The target is a DUF1493 family protein from Pseudomonas.

Target sequence: MILASSLPDTELMKQLIELLDDEIGLPEHKSVGLHTAINLDLGCDGKDASELMEALEERFILDLVDFDPYRYFEPEGFDVFAKRRTKVRSRKVALTIGMLYQAIRQKHWNTAELERLVEKRV

Starting nanobody, numbered sequentially along its chain: QVQLQESGGGLVQPGGSLRLSCAASGDIIGSYINGWYRQAPGHQRELVAVKTVGNVEFYTESVKGRFTISRDNARKMVYLQMNSLKPEDTAVYYCNAAERLRGRYDSNREEYWGQGTQVTVSS

A model of the two together, with the target as the first chain:
């Protein structure tokens, strides 16, 4: 993982994984890692995704100005007019735990930077 | 207040196995998130594994597939099963625990730590 420091706040990852479990219900018997995609691998979408992003913003004071939810999630239960005015993507980009962790560490979302982490993790 | 004590460290050959144990004591109420960390001489402490209250597991890439974190809540025990050990795994291993955070994250919050147990992987 490419992080700003080699050993960041040790509690941060624990609290992130716990929040993810609380908000979207992680599989009890499945392990997760930095490359696990909460949308594509774990099925987070719709209202659950909206509530998760809100919880992340509140818990970690995360700046989400650059975050586009329609890049990662289906717009279920969201603004119908936004769906009509925004082209719905046919294929969603992976939103990984590693991306969330890095965004929280730097306190803001940067789409291009964070998505490069996924491309480097094969 | 939680007090933690690690045991089970020792000297082992490359490819060998060890099982670390962490006994928790004190007043444990509600949530209990567990982690294992390690520190080699001259290096910073690094995350090895996490087990959430909901029993979800996270592993750092260098140990994934080789190490397994587990927990026995009734006995207040946390374990780290370490298989296929490599010389690079040589370190002091620390158990840690935290209560579930309900409010805003504060990076200055203390975690509960054990005193450490030495693992040495050498031929």
């Amino acid at each position: 993982m490419i992080l700003a420091s080699s050993l960041p706040d040790t509690e941060l990852m624990k609290q992130l994984i716990e929040l993810l479990d609380d908000e979207i219900g992680l599989p009890e018997h499945k392990s997760v890692g930095l490359h696990t995609a909460i949308n594509l691998d774990l099925g987070c979408d719709g209202k659950d995704a909206s509530e998760l992003m809100e919880a992340l913003e509140e818990r970690f004071i995360l700046d989400l100005v650059d975050f586009d939810p329609y890049r990662y999630f289906e717009p279920e239960g969201f603004d119908v007019f936004a769906k009509r005015r925004t082209k719905v993507r046919s294929r969603k980009v992976a939103l990984t735990i590693g991306m969330l962790y890095q965004a929280i560490r730097q306190k803001h979302w940067n789409t291009a930077e964070l998505e490069r982490l996924v491309e480097k993790r094969v | 207040q939680v007090q933690l004590q690690e045991s089970g460290g020792g000297l082992v050959q490359p490819g060998g196995s060890l099982r670390l144990s962490c006994a928790a004591s004190g007043d444990i109420i509600g949530s209990y998130i567990n982690g294992w960390y390690r520190q080699a001489p001259g290096h910073q402490r690094e995350l090895v594994a996490v087990k959430t209250v909901g029993n979800v597991e996270f592993y750092t890439e260098s140990v994934k597939g080789r190490f397994t974190i587990s927990r026995d809540n009734a006995r207040k025990m946390v374990y780290l099963q370490m298989n296929s050990l490599k010389p690079e795994d040589t370190a002091v291993y620390y158990c840690n625990a935290a209560e579930r955070l309900r409010g805003r994250y504060d990076s200055n919050r203390e975690e509960y730590w054990g005193q450490g147990t030495q693992v040495t992987v050498s031929s």

All structures and binding effects here come from computation, not measurement.

## Mutant 1

I33Y+N55S+S107N is predicted to bind much more weakly than the starting design, which is the first baseline. Binder I33 in CDR1 rests against target K14 and E18, while N55 only grazes target E28 and S107 has no stable partner. Tyrosine may be too bulky for the space beside the target helix, but the mutant cannot be placed reliably, so the cause is uncertain.

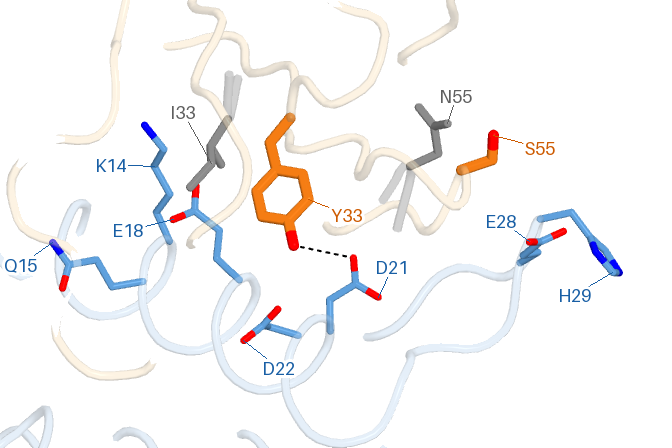
I33Y+N55S near target K14, E18 and E28, with old side chains in gray, new ones in orange and target residues in blue. Only one of the repeated predictions is pictured each time, with dashes for its possible hydrogen bonds; the description keeps to bonds found in a majority of the models.

## Mutant 2

N55M+N96L+Y105G is expected to reduce affinity sharply. In the baseline, binder Y105 in CDR3 lies against target L12, Q15 and F60 and hydrogen-bonds to the L12 backbone, whereas the two asparagines make little contact. Glycine removes the ring and loosens the loop, a plausible cause, although no dependable complex emerges to confirm it.

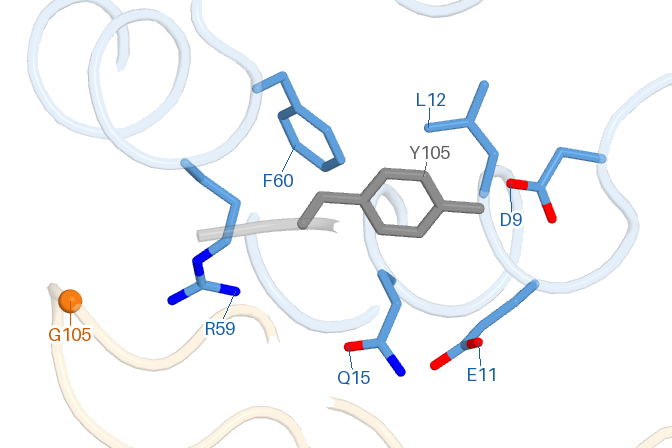
Y105G overlaid on the baseline pose, beside target L12, Q15 and F60.

## Mutant 3

With I33F+V50P+T52S, the modelled interface deteriorates severely and the binding geometry is unresolved. All three binder positions originally face one target helix: I33 meets K14 and E18, V50 meets K14, and T52 meets I17 and E18. Phenylalanine could crowd this surface, proline could distort the CDR2 strand, and serine gives up a methyl group.

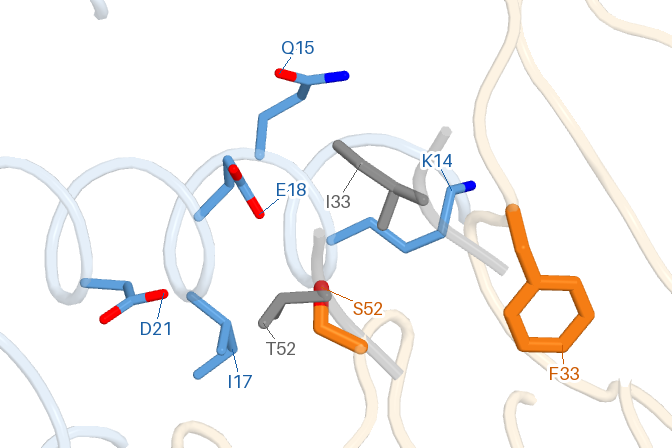
T52S+I33F on the baseline pose, with target K14, I17 and E18.

## Mutant 4

L101F+R104D+Y105N is predicted to be strongly deleterious. Binder L101 normally sits against target Q15 and R59, and R104 against target I61. The swaps enlarge the first, reverse the charge of the second and remove the Y105 ring. With no trustworthy pose, their effects cannot be separated.

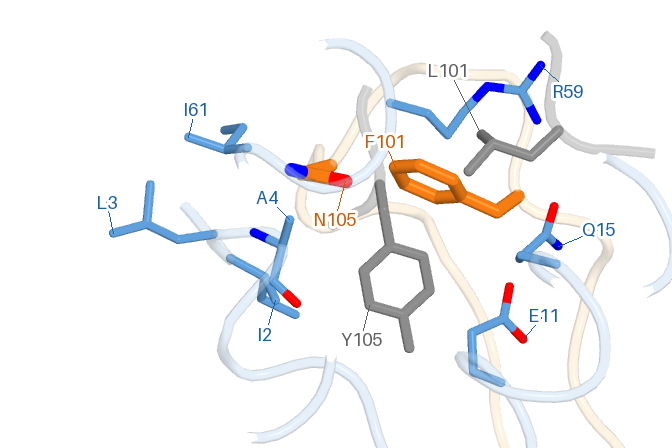
L101F+Y105N near target A4, Q15 and R59.

## Mutant 5

G54P+R104T+S107T is predicted to bind far more weakly, and its position on the target is uncertain. Binder G54 lies at the margin of target D21 and E28, where proline could restrict a CDR2 turn that needs glycine's freedom. Shortening binder R104 may also cost its contact with target I61.

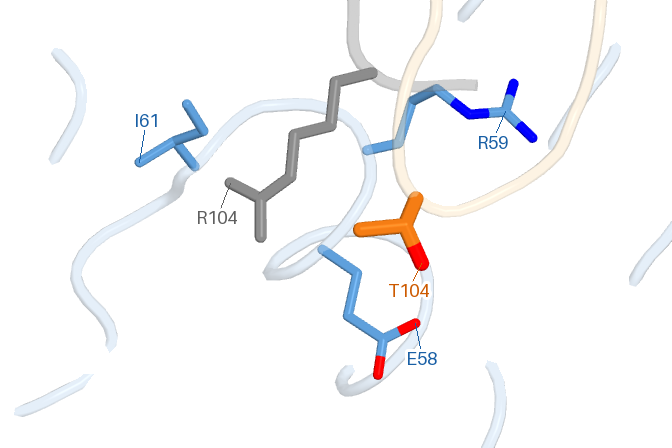
R104T superimposed on the baseline pose, near target E58, R59 and I61.

## Mutant 6

For L101F+G103L+R109E, a large loss of affinity is expected. The backbones of binder L101 and G103 hydrogen-bond to target R59 in the baseline, and binder R109 forms a salt bridge with target E11. Added bulk could displace the loop, and glutamate would face a like charge. Both are inferences, since the mutant yields no reliable complex.

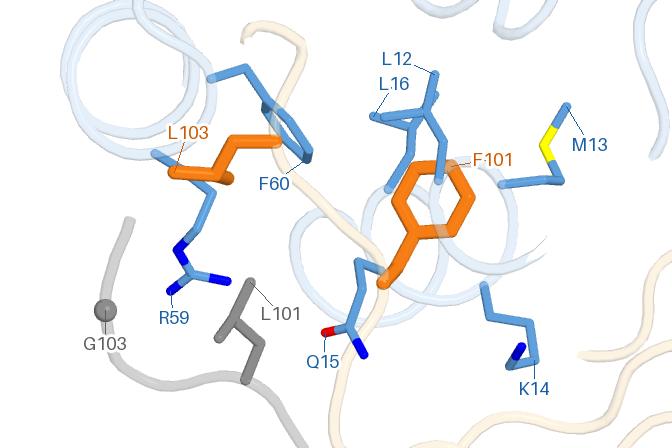
L101F+G103L placed on the baseline pose, beside target Q15, R59 and F60.

## Mutant 7

N34Y+L101R+Y105F is predicted to be highly deleterious, with no settled binding mode. Phenylalanine keeps the ring of binder Y105 but lacks the hydroxyl that reaches the target L12 backbone. That loss need not be the cause: L101R brings positive charge toward target R59, and N34Y adds bulk at a position with no lasting target contact.

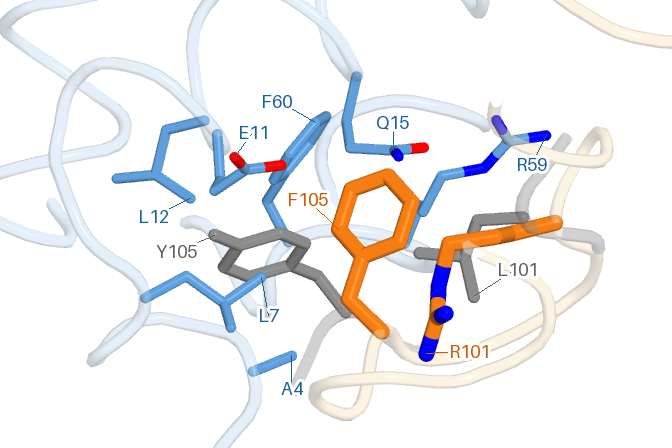
Y105F+L101R with target L12, Q15, R59 and F60.

## Mutant 8

Under N96W+R102F+Y105H, the modelled interface deteriorates greatly. Binder N96 and R102 only brush target K14 and R59, respectively, and may not accommodate large aromatics. Histidine is also shorter than the tyrosine that reaches target L12. The new contacts are too uncertain to distinguish these possibilities.

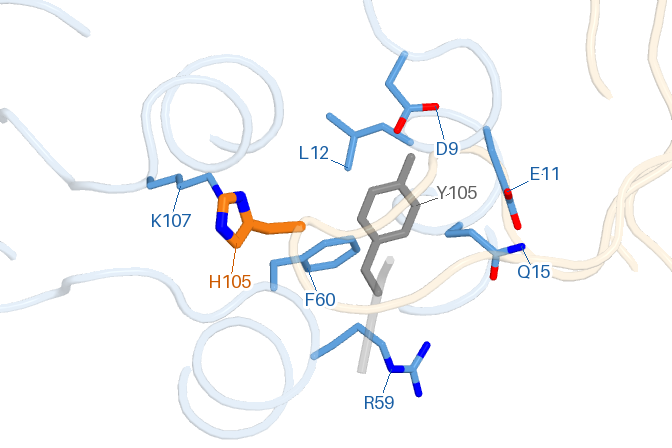
Y105H overlaid on the baseline pose, near target L12, Q15 and F60.

## Mutant 9

G103W is expected to reduce affinity. The backbone of binder G103 hydrogen-bonds to target R59, and this swap alone leaves the complex poorly defined. Glycine probably permits a close approach or a loop shape that tryptophan cannot match.

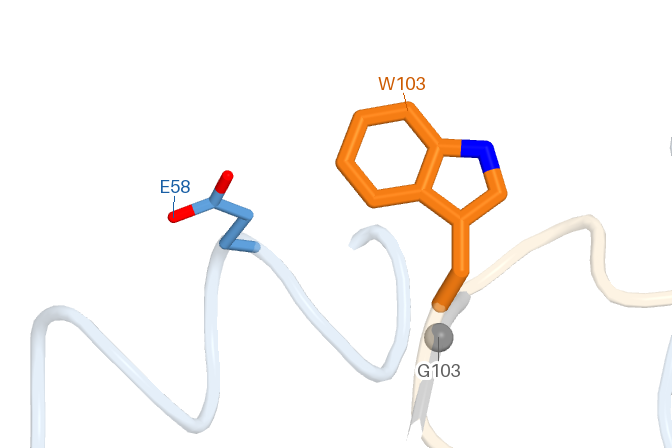
G103W beside target E58.

## Mutant 10

V53A+Y59G+S107Y is predicted to bind much more weakly. Two swaps trim CDR2 side chains that touch the target, V53 at target E18 and Y59 at target S31, while the third puts a large ring into CDR3. Lost packing and crowding are both possible, but no credible pose is available to judge them.

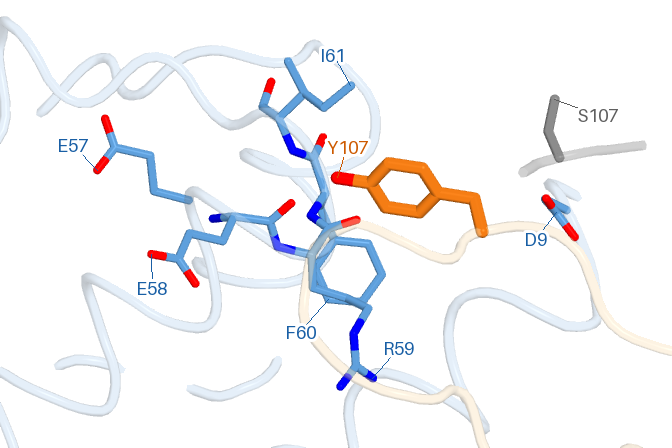
S107Y on the baseline pose, near target E58, R59 and F60.

## Mutant 11

S107T is predicted to be beneficial and becomes the baseline. Where serine had no stable partner, binder T107 hydrogen-bonds to the target I2 backbone, rests against target A4 and bonds through its own backbone to target Q15. Threonine keeps the hydroxyl and adds a methyl group, which may both supply packing and steady the loop.

The effects reach beyond CDR3. Binder N55 gains contact with target H29, E57 a backbone hydrogen bond with target K30, and E61 contact with target H35, while V56 loses target V32. Because mutant 5 also carried S107T, its predicted loss probably stems from G54P, R104T or the combination.

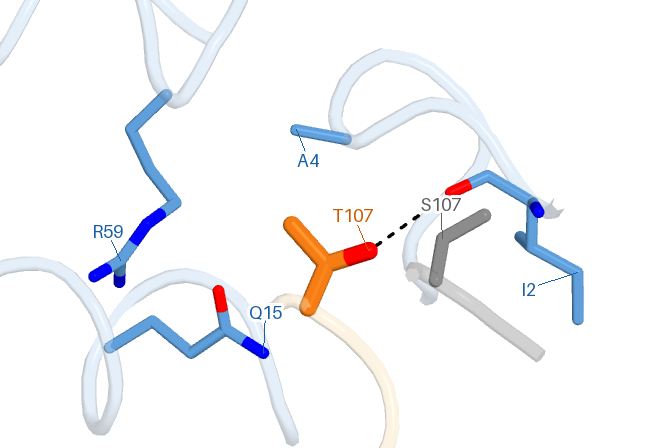
S107T with the old binder laid onto the new pose, beside target I2, A4 and Q15.

## Mutant 12

Adding A98K+E99R+G103I is expected to reduce affinity greatly, and no reliable arrangement is found. Binder A98 lies just within reach of target K14, so lysine could introduce repulsion. E99R reverses a charge that has no regular target partner, and G103I again puts bulk in place of the glycine, as in mutants 6 and 9.

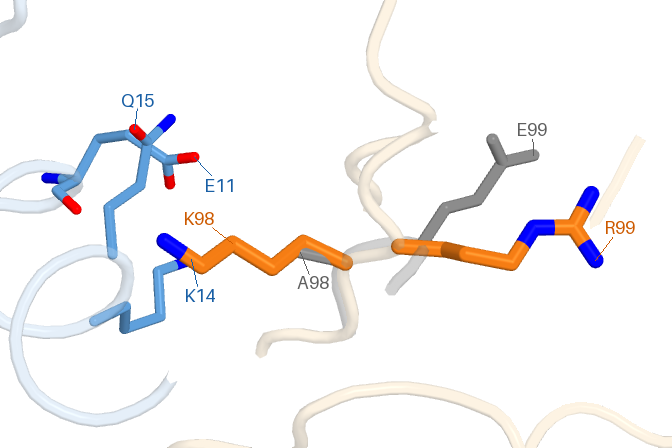
A98K+E99R superimposed on the baseline pose, near target E11, K14 and Q15.

## Mutant 13

I33L+N55G+R100K is predicted to bind more tightly, and all three swaps join the baseline. Their direct contacts change little: binder L33 still meets target E18, G55 keeps the backbone hydrogen bond with target H29 while giving up packing there, and K100 preserves the salt bridge to target D22.

The gains lie elsewhere. Binder K51 hydrogen-bonds to target H29, T52 meets target I17 and L47 meets target T10, although Y37 loses its bond to the T10 backbone. Glycine may let the CDR2 turn settle better, but no single swap can be credited.

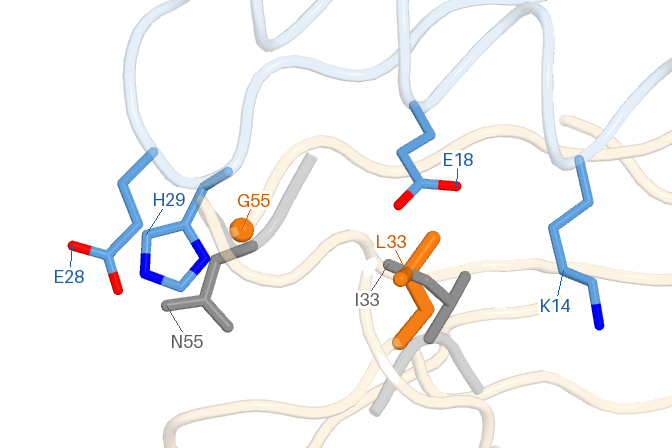
N55G+I33L with target K14, E18, E28 and H29.

## Mutant 14

L33F+G55R+L101D is predicted to be strongly deleterious. In this baseline, binder L101 lies against target Q15 and E18, so aspartate would place one acid beside another. Phenylalanine may crowd target E18, and arginine may strain the turn bonded to target H29. The complex is too uncertain to show which matters.

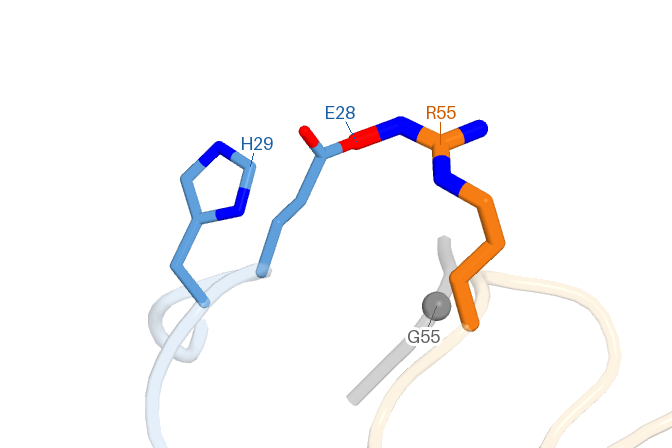
G55R near target E28 and H29.

## Mutant 15

With G55R+V56A+L101H, the modelled interface deteriorates markedly. Binder R55 loses the backbone bond to target H29 and only skims that loop, while A56 keeps target L26 but no longer reaches D21. The contacts that binder L47, K51 and T52 gained in mutant 13 disappear too. Since binder H101 retains leucine's contacts with target Q15 and E18, the two CDR2 swaps are the likelier cause.

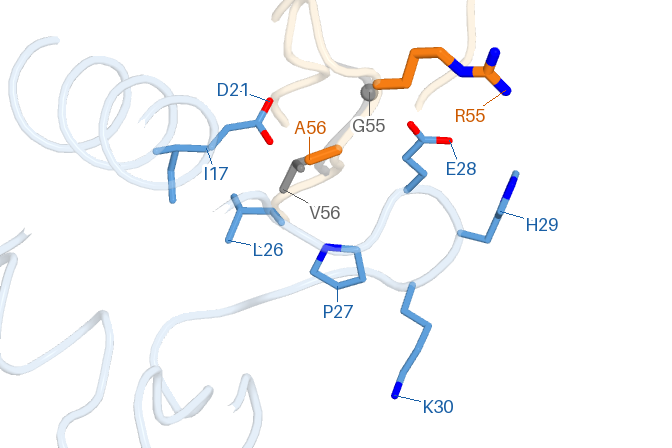
V56A+G55R beside target D21, L26, E28 and H29.

## Mutant 16

V56L+A98S+Y105R is expected to enhance affinity and is carried forward as the baseline. Binder L56 keeps target D21 and L26 and extends to I17, K30 and V32, suggesting that leucine better fills the space between helix and loop. Binder S98 adds a hydrogen bond to target K14 that alanine's side chain cannot make. Binder E57 and K64 also gain contact with target H29 and G33, respectively.

Binder Y105 by this stage touches only target E58, and R105 has no persistent partner. Its diminished role may explain why replacing it is now tolerated, though the three swaps are not tested separately.

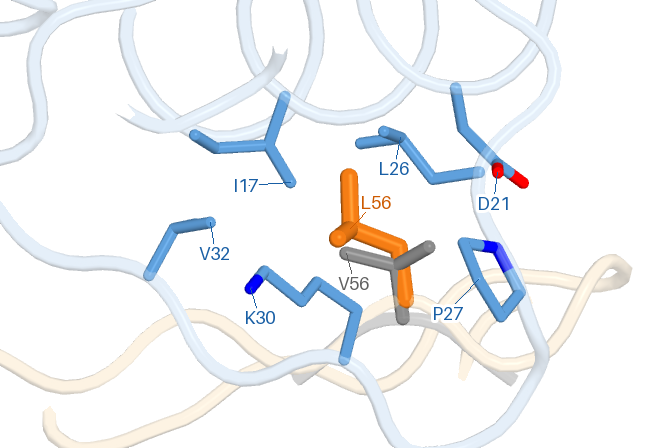
V56L among target I17, D21, L26, K30 and V32.

## Mutant 17

R109D is predicted to bind more weakly, so the baseline stands. Binder R109 forms salt bridges with target E11 and E18, despite lying near the positive target K14. Aspartate loses both bridges and does not pair with that lysine. Binder Y37, V50 and K51 also lose interactions with target K14, I17 and H29, respectively, and extra packing by binder L33 and T52 apparently fails to compensate.

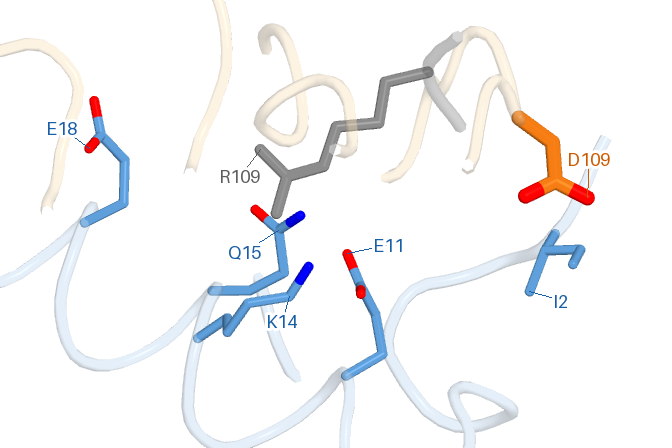
R109D near target E11, K14 and E18.

## Mutant 18

F58L+K100Q+R104E is expected to reduce affinity substantially and is not kept. Binder L58 retains most of phenylalanine's contacts but falls short of target L34. Q100 exchanges the salt bridge to target D22 for contact with target E18 and a hydrogen bond to D21. Binder R104 had bridged target E23 and E58 and lain against A55, whereas E104 merely grazes target R59. Removing two positive charges from this acidic surface is a plausible cause, though lost packing may contribute.

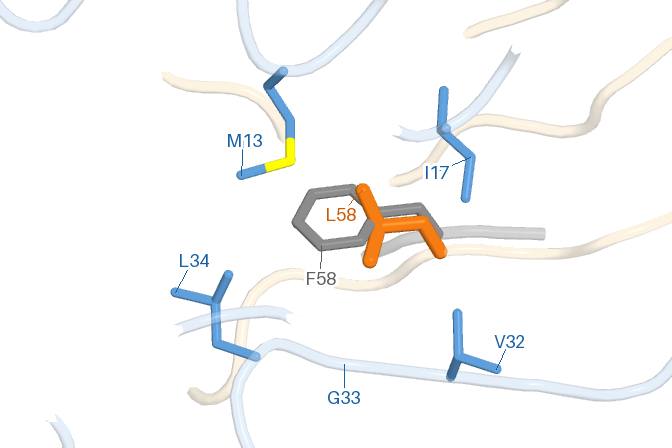
F58L beside target M13, I17, V32, G33 and L34.

## The resulting design

The best design is mutant 16, which carries I33L+N55G+V56L+A98S+R100K+Y105R+S107T relative to the start. It is predicted to bind far more tightly than the starting nanobody, and its interface is modelled with confidence.

Final sequence: QVQLQESGGGLVQPGGSLRLSCAASGDIIGSYLNGWYRQAPGHQRELVAVKTVGGLEFYTESVKGRFTISRDNARKMVYLQMNSLKPEDTAVYYCNASEKLRGRRDTNREEYWGQGTQVTVSS

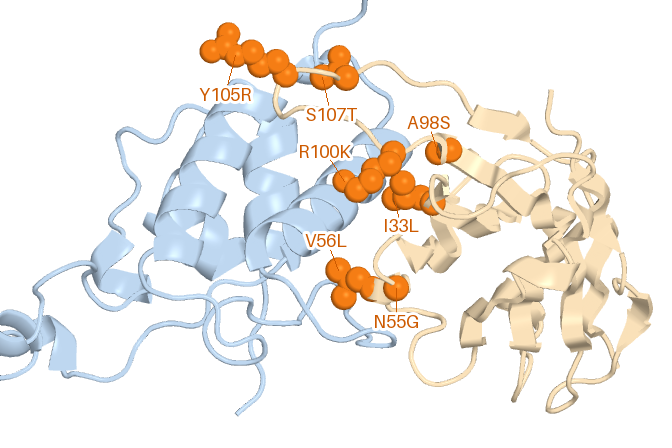
The whole final complex, with the target in pale blue, the binder in pale orange and side chains that differ from the start as orange spheres.

## What the target wants

The predictions favor sizeable hydrophobic side chains at binder 56 and 58, where leucine and phenylalanine together cover target M13, I17, L26, V32 and L34. Framework L47 and CDR2 V50 extend this patch. Alongside it, the backbones of binder G55, E57 and Y59 pair with target H29, K30 and V32, so the shape of CDR2 appears worth preserving.

They also favor positive CDR3 residues opposite the target's acids: binder K100 for D22, R104 for E23 and E58, and R109 for E11 and E18. Only the last is supported by a single swap. Target K14 takes polar partners, namely binder Y37, N96, S98 and E111. Threonine at binder 107 is the one individually isolated gain, while position 105 makes no lasting contact in the final model.

The clearest things to avoid are an acid at binder 109 and bulk at G103. Combined swaps argue more tentatively against aromatics at 33, proline at 50 or 54, arginine at 55, alanine at 56 and acids at 101 or 104.